The surface this binder covers is mostly one long helical face, where a lysine, a serine, several hydrophobic side chains and an aspartate lie in a row, bordered by a second helix and a loop. It belongs to a MarR family transcriptional regulator from Pseudomonadota. None of these binders has been made or tested; the structures and binding outcomes are all computed.

Target sequence: MGITTKRVDAKSSPAGPAASEQDLLGGRVCTNSALRLAARRLGQLYDEALAPLGLKATQLALIIEIHQLTGADQQGPALQDLASRLAIQLSALTHALRPLVRDGIVELRHDAQDRRTKHGVLTPLGKTRLSEAMVRWAAANDRVEAVLGPASAASLRALADQVASDAFLVAYNAEN

Starting minibinder, 80 residues: MTLEEKTAQIYRELIKNGQSASSFFVVVMNASLAHDAAGDEKKFNGNKQKAKDYLRERNGLPKDLENKVDDYYQFWRKQD

This is the structural model for those sequences.
């Protein structure tokens, strides 16, 4: 009878030496800082992969979103909807679009119903550039997954998606 | 069969043949761009060939997989 046992305190030392002040302040314990550094590093790697096309990873992201939000009528998304999808301000989107418009990759067209509204449309050059960029992106992304390991890469994306979800925010707010 | 179901099918075939999720996105994005070509056979086939060239370079493109990619692009062509 009686499985009443008091476990002798079990102390498991943390692995390795004590964290440096830079480790503690540099975001090893801050989830936001760790994610920002990881995103910055990945962005640099994708920028390098895309450099022969004269594109940055952020520009490719814009081109992809314009294509994915373009319906069968080839109308392209309203800039307000594009900015909302990307979680950035409209003015930031307009600024980011300027080089793509200048280079003939994206075209801006007025909405037929509301002339204050503009739509972003991929030009034929923009569609060609997207096709070329996807190949270079895919090679870089495969290399990232090979270095990190496919299971780790999938876990990282799943955790990032979880943090970005509405469910996470609801749960966070419910804790206090 | 819906486009979503056909797309899931090609994903499974690509993974079965040692390709990656990145390969899948190359295939699907170029299929979507090929469809946008509005019946321009040269552009349609160019996008398909770009996807095939990537698959071939990455892990090879056995005839059975190539046929399934061709079928997927033909399915996209009929989307209208």
């Amino acid at each position: 009878m009686g499985i009443t046992t008091k476990r002798v305190d079990a102390k498991s030392s943390p692995a390795g030496p004590a964290a440096s002040e830079q480790d503690l302040l540099g975001g090893r314990v801050c989830t936001n800082s760790a994610l920002r550094l990881a995103a910055r590093r990945l962005g640099q790697l994708y920028d390098e992969a895309l450099a022969p096309l004269g594109l940055k990873a952020t520009q490719l992201a814009l081109i992809i979103e314009i294509h994915q939000l373009t319906g069968a009528d080839q109308q392209g998304p309203a800039l307000q909807d594009l900015a909302s999808r990307l979680a950035i301000q409209l003015s930031a989107l307009t600024h980011a679009l300027r080089p793509l418009v200048r280079d003939g990759i994206v075209e801006l067209r007025h909405d037929a119903q509301d002339r204050r509204t503009k739509h972003g449309v991929l030009t034929p050059l923009g569609k060609t550039r997207l096709s070329e960029a996807m190949v270079r992106w895919a090679a870089a992304n495969d290399r990232v997954e090979a270095v990190l390991g496919p299971a780790s890469a999938a876990s990282l994306r799943a955790l990032a998606d979880q943090v970005a979800s509405d469910a996470f925010l609801v749960a966070y707010n419910a804790e206090n | 069969m819906t486009l979503e179901e056909k797309t899931a099918q090609i994903y499974r075939e690509l993974i079965k043949n040692g390709q990656s999720a990145s390969s899948f996105f190359v295939v699907v994005m170029n299929a979507s761009l090929a469809h946008d070509a509005a019946g321009d056979e040269k552009k349609f086939n160019g996008n398909k060939q770009k996807a095939k060239d990537y698959l071939r370079e990455r892990n090879g493109l056995p005839k059975d997989l190539e046929n399934k990619v061709d079928d997927y692009y033909q399915f996209w062509r009929k989307q209208d």

The binder's second helix runs along the site, from S22 beside target W137 to D36 beside target K127. Its third helix adds N47, K50, Y54 and R58. Each trial is built on the best design so far, the current lead, and compared with it.

We begin with L33Y, for which we'd expect far weaker binding than the starting design's. The leucine nestles among target H67, K127, L130 and S131. With tyrosine, the binder can't be placed reliably, which suggests that this hollow has too little room for a long aromatic ring. L33 stays.

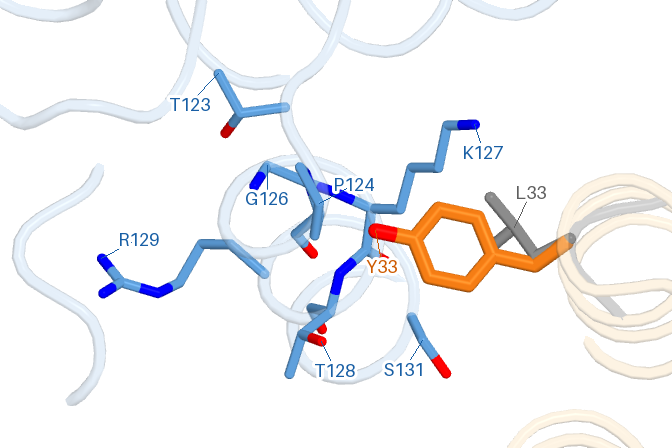
L33Y overlaid on the starting pose near target K127 and S131, with the old side chain gray, the new one orange and target residues blue. Each close-up shows one of several predicted models, with close polar atoms joined by dashes; the text follows the consensus of the predictions, so the two can differ.

Predicted affinity for M29V is about unaltered. The shorter valine, on helix 2, loses methionine's reach to target H67 but still meets L130 and M134. That hydrophobic contact may be all the position needs, and the lead keeps M29.

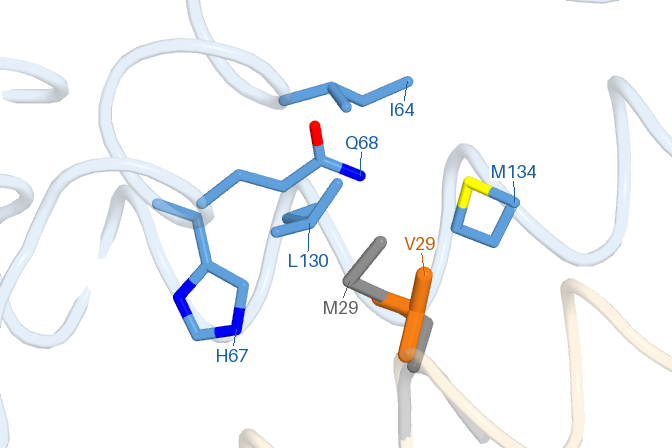
M29V beside target H67, L130 and M134.

Following N47F, the binder is predicted to hold the target far more tightly. Asparagine offers a hydrogen bond to target S131, whereas phenylalanine lies against both S131 and K127. Nearby, binder Y54 gains a hydrogen bond to the backbone of target A139, and binder K50 stops resting on S131. Lysine has a long hydrocarbon stem, and covering it with a ring plausibly pays better than a hydrogen bond that competes with water. This becomes the current lead.

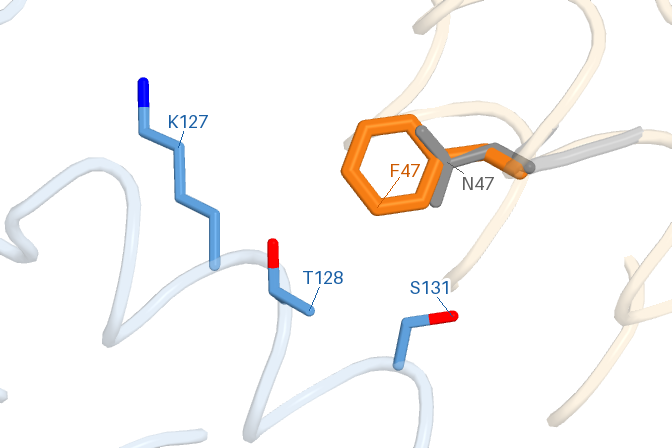
N47F beside target K127, T128 and S131.

For K50V, we'd expect much weaker binding than the current lead's. The lysine leans on target V135, and the valine variant has no dependable modelled position. Valine's shorter reach may be the trouble, at least with these neighbours around it. The swap is dropped.

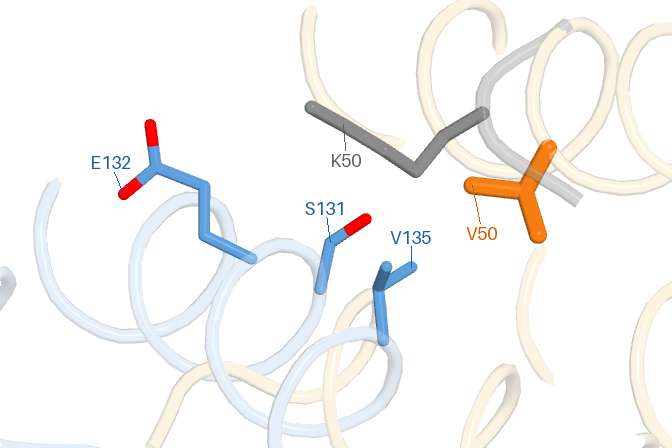
K50V overlaid on the earlier pose, near target S131, E132 and V135.

With L33E, predicted affinity is severely compromised. No clear arrangement replaces leucine's fit among target H67, K127, L130 and S131. Glutamate could in principle pair with that lysine, but partly burying a charge probably costs more than it returns. The lead keeps its leucine.

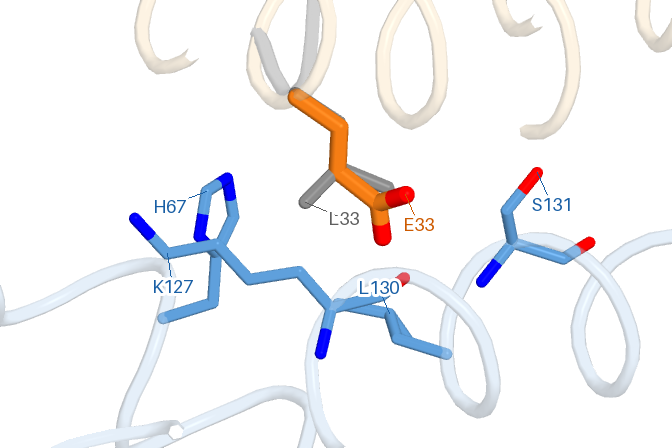
L33E overlaid on the earlier pose, among target H67, K127, L130 and S131.

After F25Q, the binder is expected to bind more tightly. Both side chains sit against target W137, so the contacts don't explain the gain. Perhaps glutamine can cover the tryptophan while being more comfortable in the surrounding water. Q25 joins the lead.

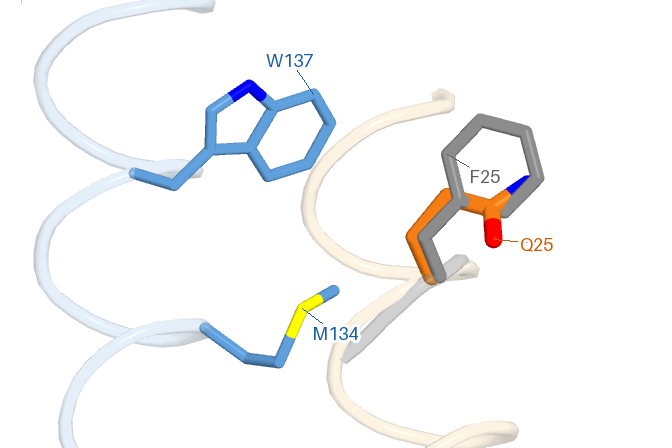
F25Q beside target M134 and W137.

For A21D, K50V, Y54H and W76V together, we'd expect stronger binding than the lead's. Binder positions 21 and 76 make no lasting target contact before or after. V50 only grazes target S131 and V135. H54 still meets V135, but gives up tyrosine's contact with target A138 and its hydrogen bonds to A139 and D142.

These thinner contacts don't account for the improvement, and no single swap can take the credit. K50V was very costly on its own, so its effect seems to depend on the surrounding sequence. All four swaps carry forward.

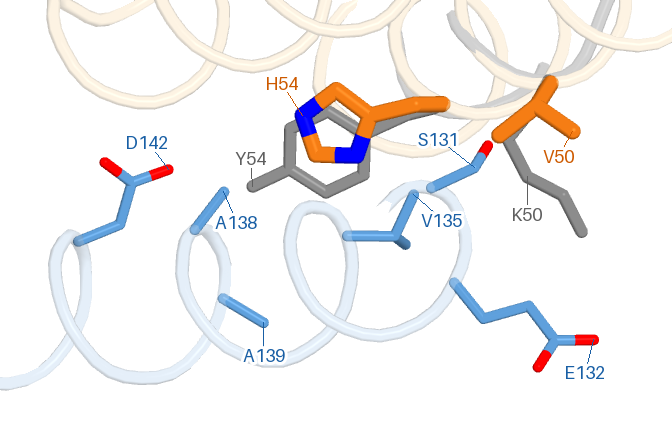
Y54H and K50V near target S131, V135, A138 and D142.

Combining Q25F, V26M, N30H and L33Y lowers predicted affinity sharply. In the lead, these helix 2 positions span the site from target W137 to H67; the variant finds no convincing placement. L33Y is a likely contributor given its earlier showing, and Q25F undoes a favorable swap. None is kept.

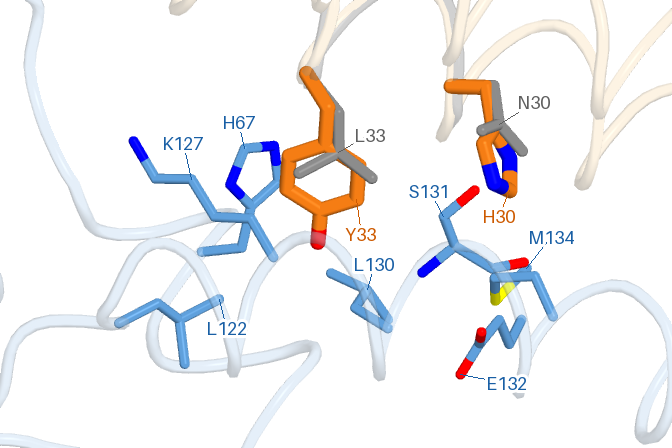
L33Y and N30H overlaid on the earlier pose, near target H67, K127, L130 and S131.

Following R58K, the binder is predicted to bind about as tightly as the lead. Lysine preserves arginine's positive charge and its salt bridge to target D142, as befits a conservative swap. R58 stays.

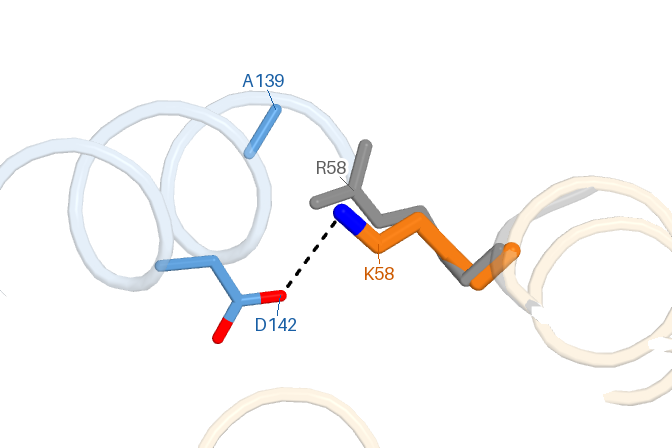
R58K beside target A139 and D142.

For R58H, we'd expect binding on par with the lead's. The salt bridge to target D142 disappears, and histidine just brushes A139. The bridge apparently adds little, as is common for charge pairs open to water. The lead is unchanged.

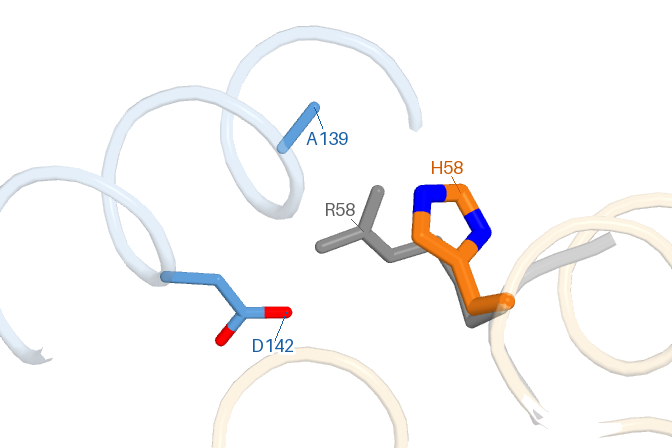
R58H near target A139 and D142.

Predicted affinity for S23R, Q25Y, N30D and F47S together is greatly reduced. Position 23 has no regular target contact in the lead, but Q25 meets target W137, N30 hydrogen-bonds to target S131, and F47 covers target K127 and S131. The variant's placement is uncertain. Losing the ring at 47 is a reasonable suspect, though the effects can't be separated, and the set is discarded.

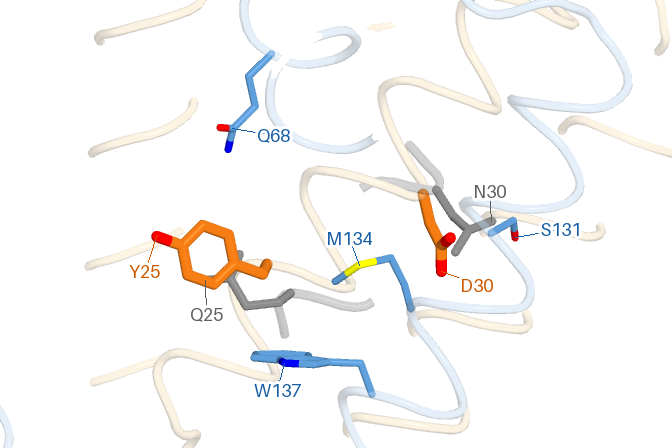
Q25Y and N30D near target S131, M134 and W137.

After R58Q, the binder is expected to hold on about as well as before. Neutral glutamine only skims target D142, another sign that the salt bridge is dispensable. The lead retains arginine.

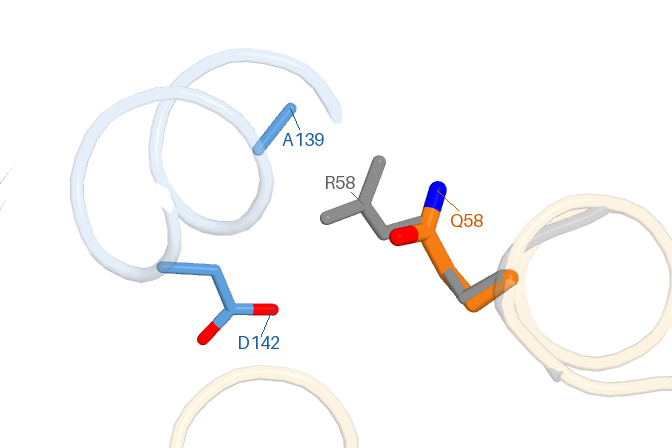
R58Q beside target A139 and D142.

For N30T, L33Y, D36S and F47N, we'd expect binding far below the lead's. The original residues surround target K127 and S131, with binder D36 forming a salt bridge to K127 and a hydrogen bond to target Q74. No trustworthy complex emerges for the variant. It includes L33Y and reverses N47F, so it says little about positions 30 and 36 individually. The lead stands.

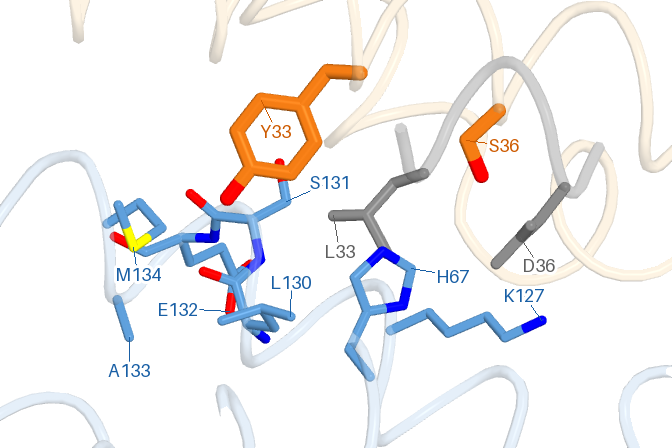
L33Y and D36S overlaid on the earlier pose, near target H67, K127, L130 and S131.

With R12K, I15K, Q19L and N67D, computed affinity is essentially unchanged. These positions lie on helix 1, a loop and helix 4, and none consistently touches the target in either version, which probably explains their tolerance. Binder R58 picks up some packing against target D142, but the swaps aren't adopted.

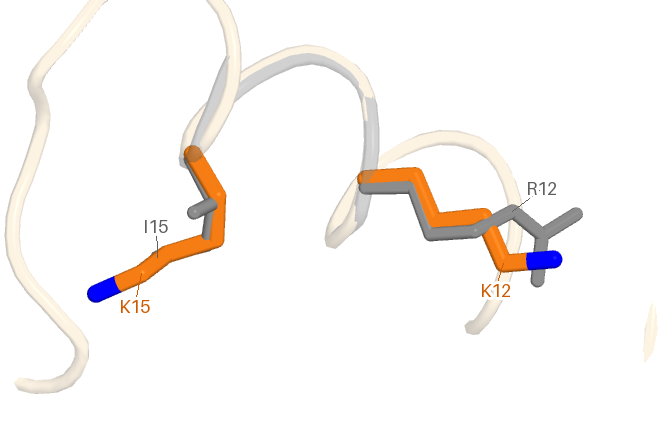
R12K and I15K, with no target residue close enough to draw.

Following S32Q, the binder is predicted to match the lead's grip, more or less. Glutamine keeps serine's hydrogen bond to target H67 without the accompanying packing, and binder D36 loses its salt bridge to target K127. Those losses appear affordable here. S32 remains.

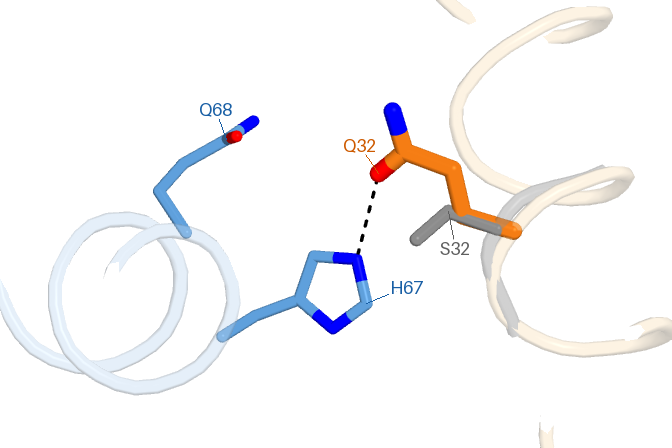
S32Q beside target H67 and Q68.

For Q25S, N30I, S32N and V50F, we'd expect much weaker binding than the lead's. The variant has no well-defined seat on the target, so any explanation is tentative. Isoleucine's side chain cannot reproduce N30's hydrogen bond to target S131, serine offers less surface to target W137, and phenylalanine might crowd target V135. All four are left behind.

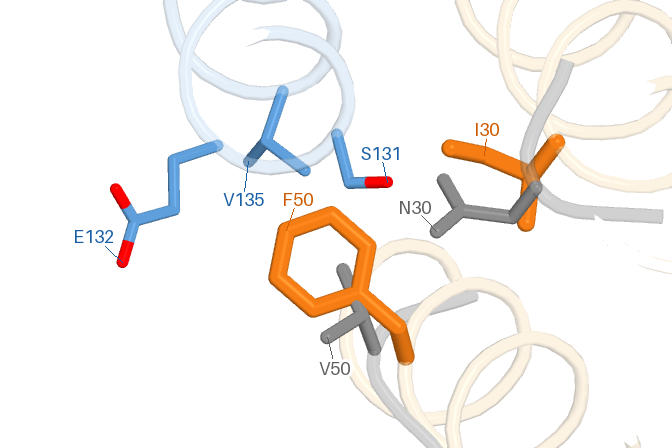
V50F and N30I overlaid on the earlier pose, near target S131, E132 and V135.

Predicted affinity for S23V, M29L, D36E and F47A is heavily compromised. A47 loses phenylalanine's hold on target K127 and S131. L29 keeps target L130 and M134 but misses I64 and H67, and binder L33 slips away from L130. Meanwhile, E36 preserves the salt bridge to K127 and hydrogen-bonds to H67 instead of target Q74, while V23 glances off target D142. Lost hydrophobic packing, especially at 47, is the likeliest reading, though no swap is isolated. The lead stays as it is.

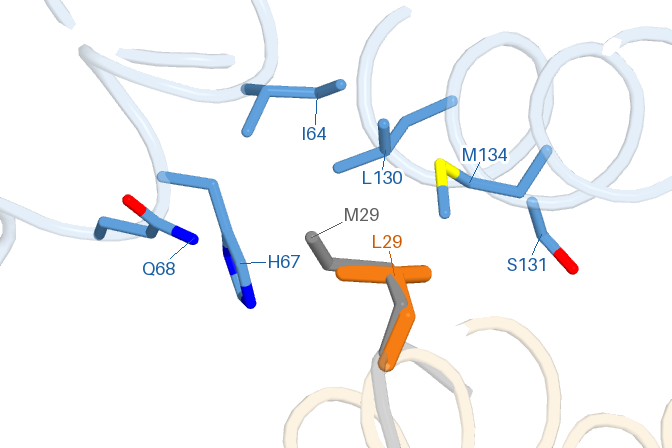
M29L among target I64, H67, L130 and M134.

After S22M, the binder is predicted to bind less tightly. Serine tucks against target W137 and A138 while hydrogen-bonding to N141 and D142. Methionine still touches W137, A138 and N141, but those bonds vanish, and binder Q25 loses contact with W137. A small polar side chain seems better suited to this spot, and S22 is retained.

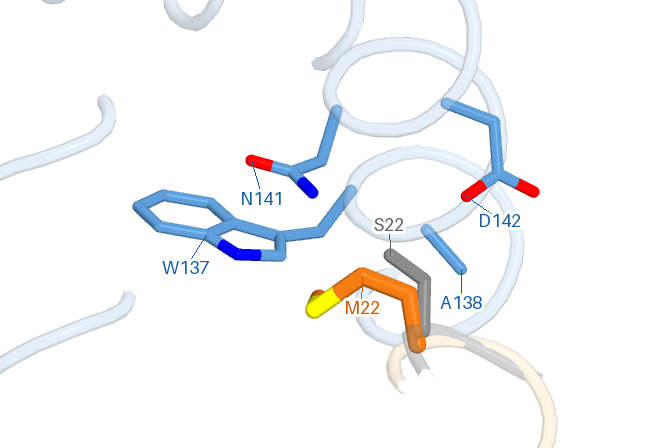
S22M beside target W137, A138, N141 and D142.

The best design overall carries A21D, F25Q, N47F, K50V, Y54H and W76V. Its predicted binding is far stronger than the start's, and its interface is modelled with confidence.

Final sequence: MTLEEKTAQIYRELIKNGQSDSSFQVVVMNASLAHDAAGDEKKFNGFKQVAKDHLRERNGLPKDLENKVDDYYQFVRKQD

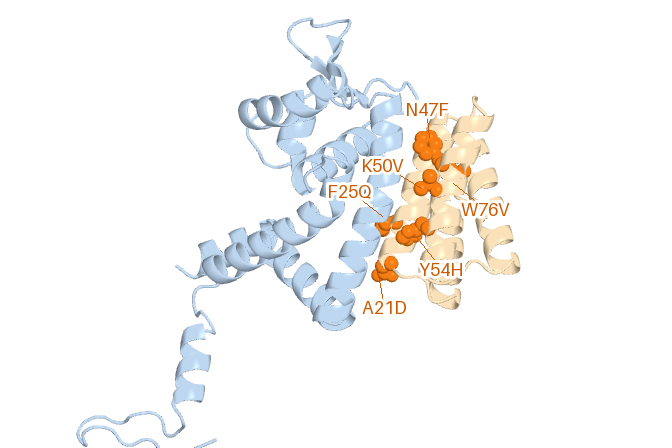
The final complex, with the target pale blue, the binder pale orange and side chains that differ from the start shown as orange spheres.

For this target, the predictions favor well-fitted hydrophobic side chains around its K127 and S131: phenylalanine at binder position 47 and leucine at 33. Farther along, they favor a small hydrogen-bonding serine at 22, facing target N141 and D142, and glutamine over phenylalanine at 25, beside target W137. Binder V26, N30 and D36 also line the interface, though none is varied alone.

There is more freedom at binder position 29, where methionine or valine covers target L130 and M134; at 32, where serine or glutamine bonds to target H67; and at 58, which needn't be charged. The predictions argue against tyrosine or a negative charge at 33, methionine at 22, and small or polar replacements for the ring at 47. They support valine at 50 only in the company of the other swaps in the best design.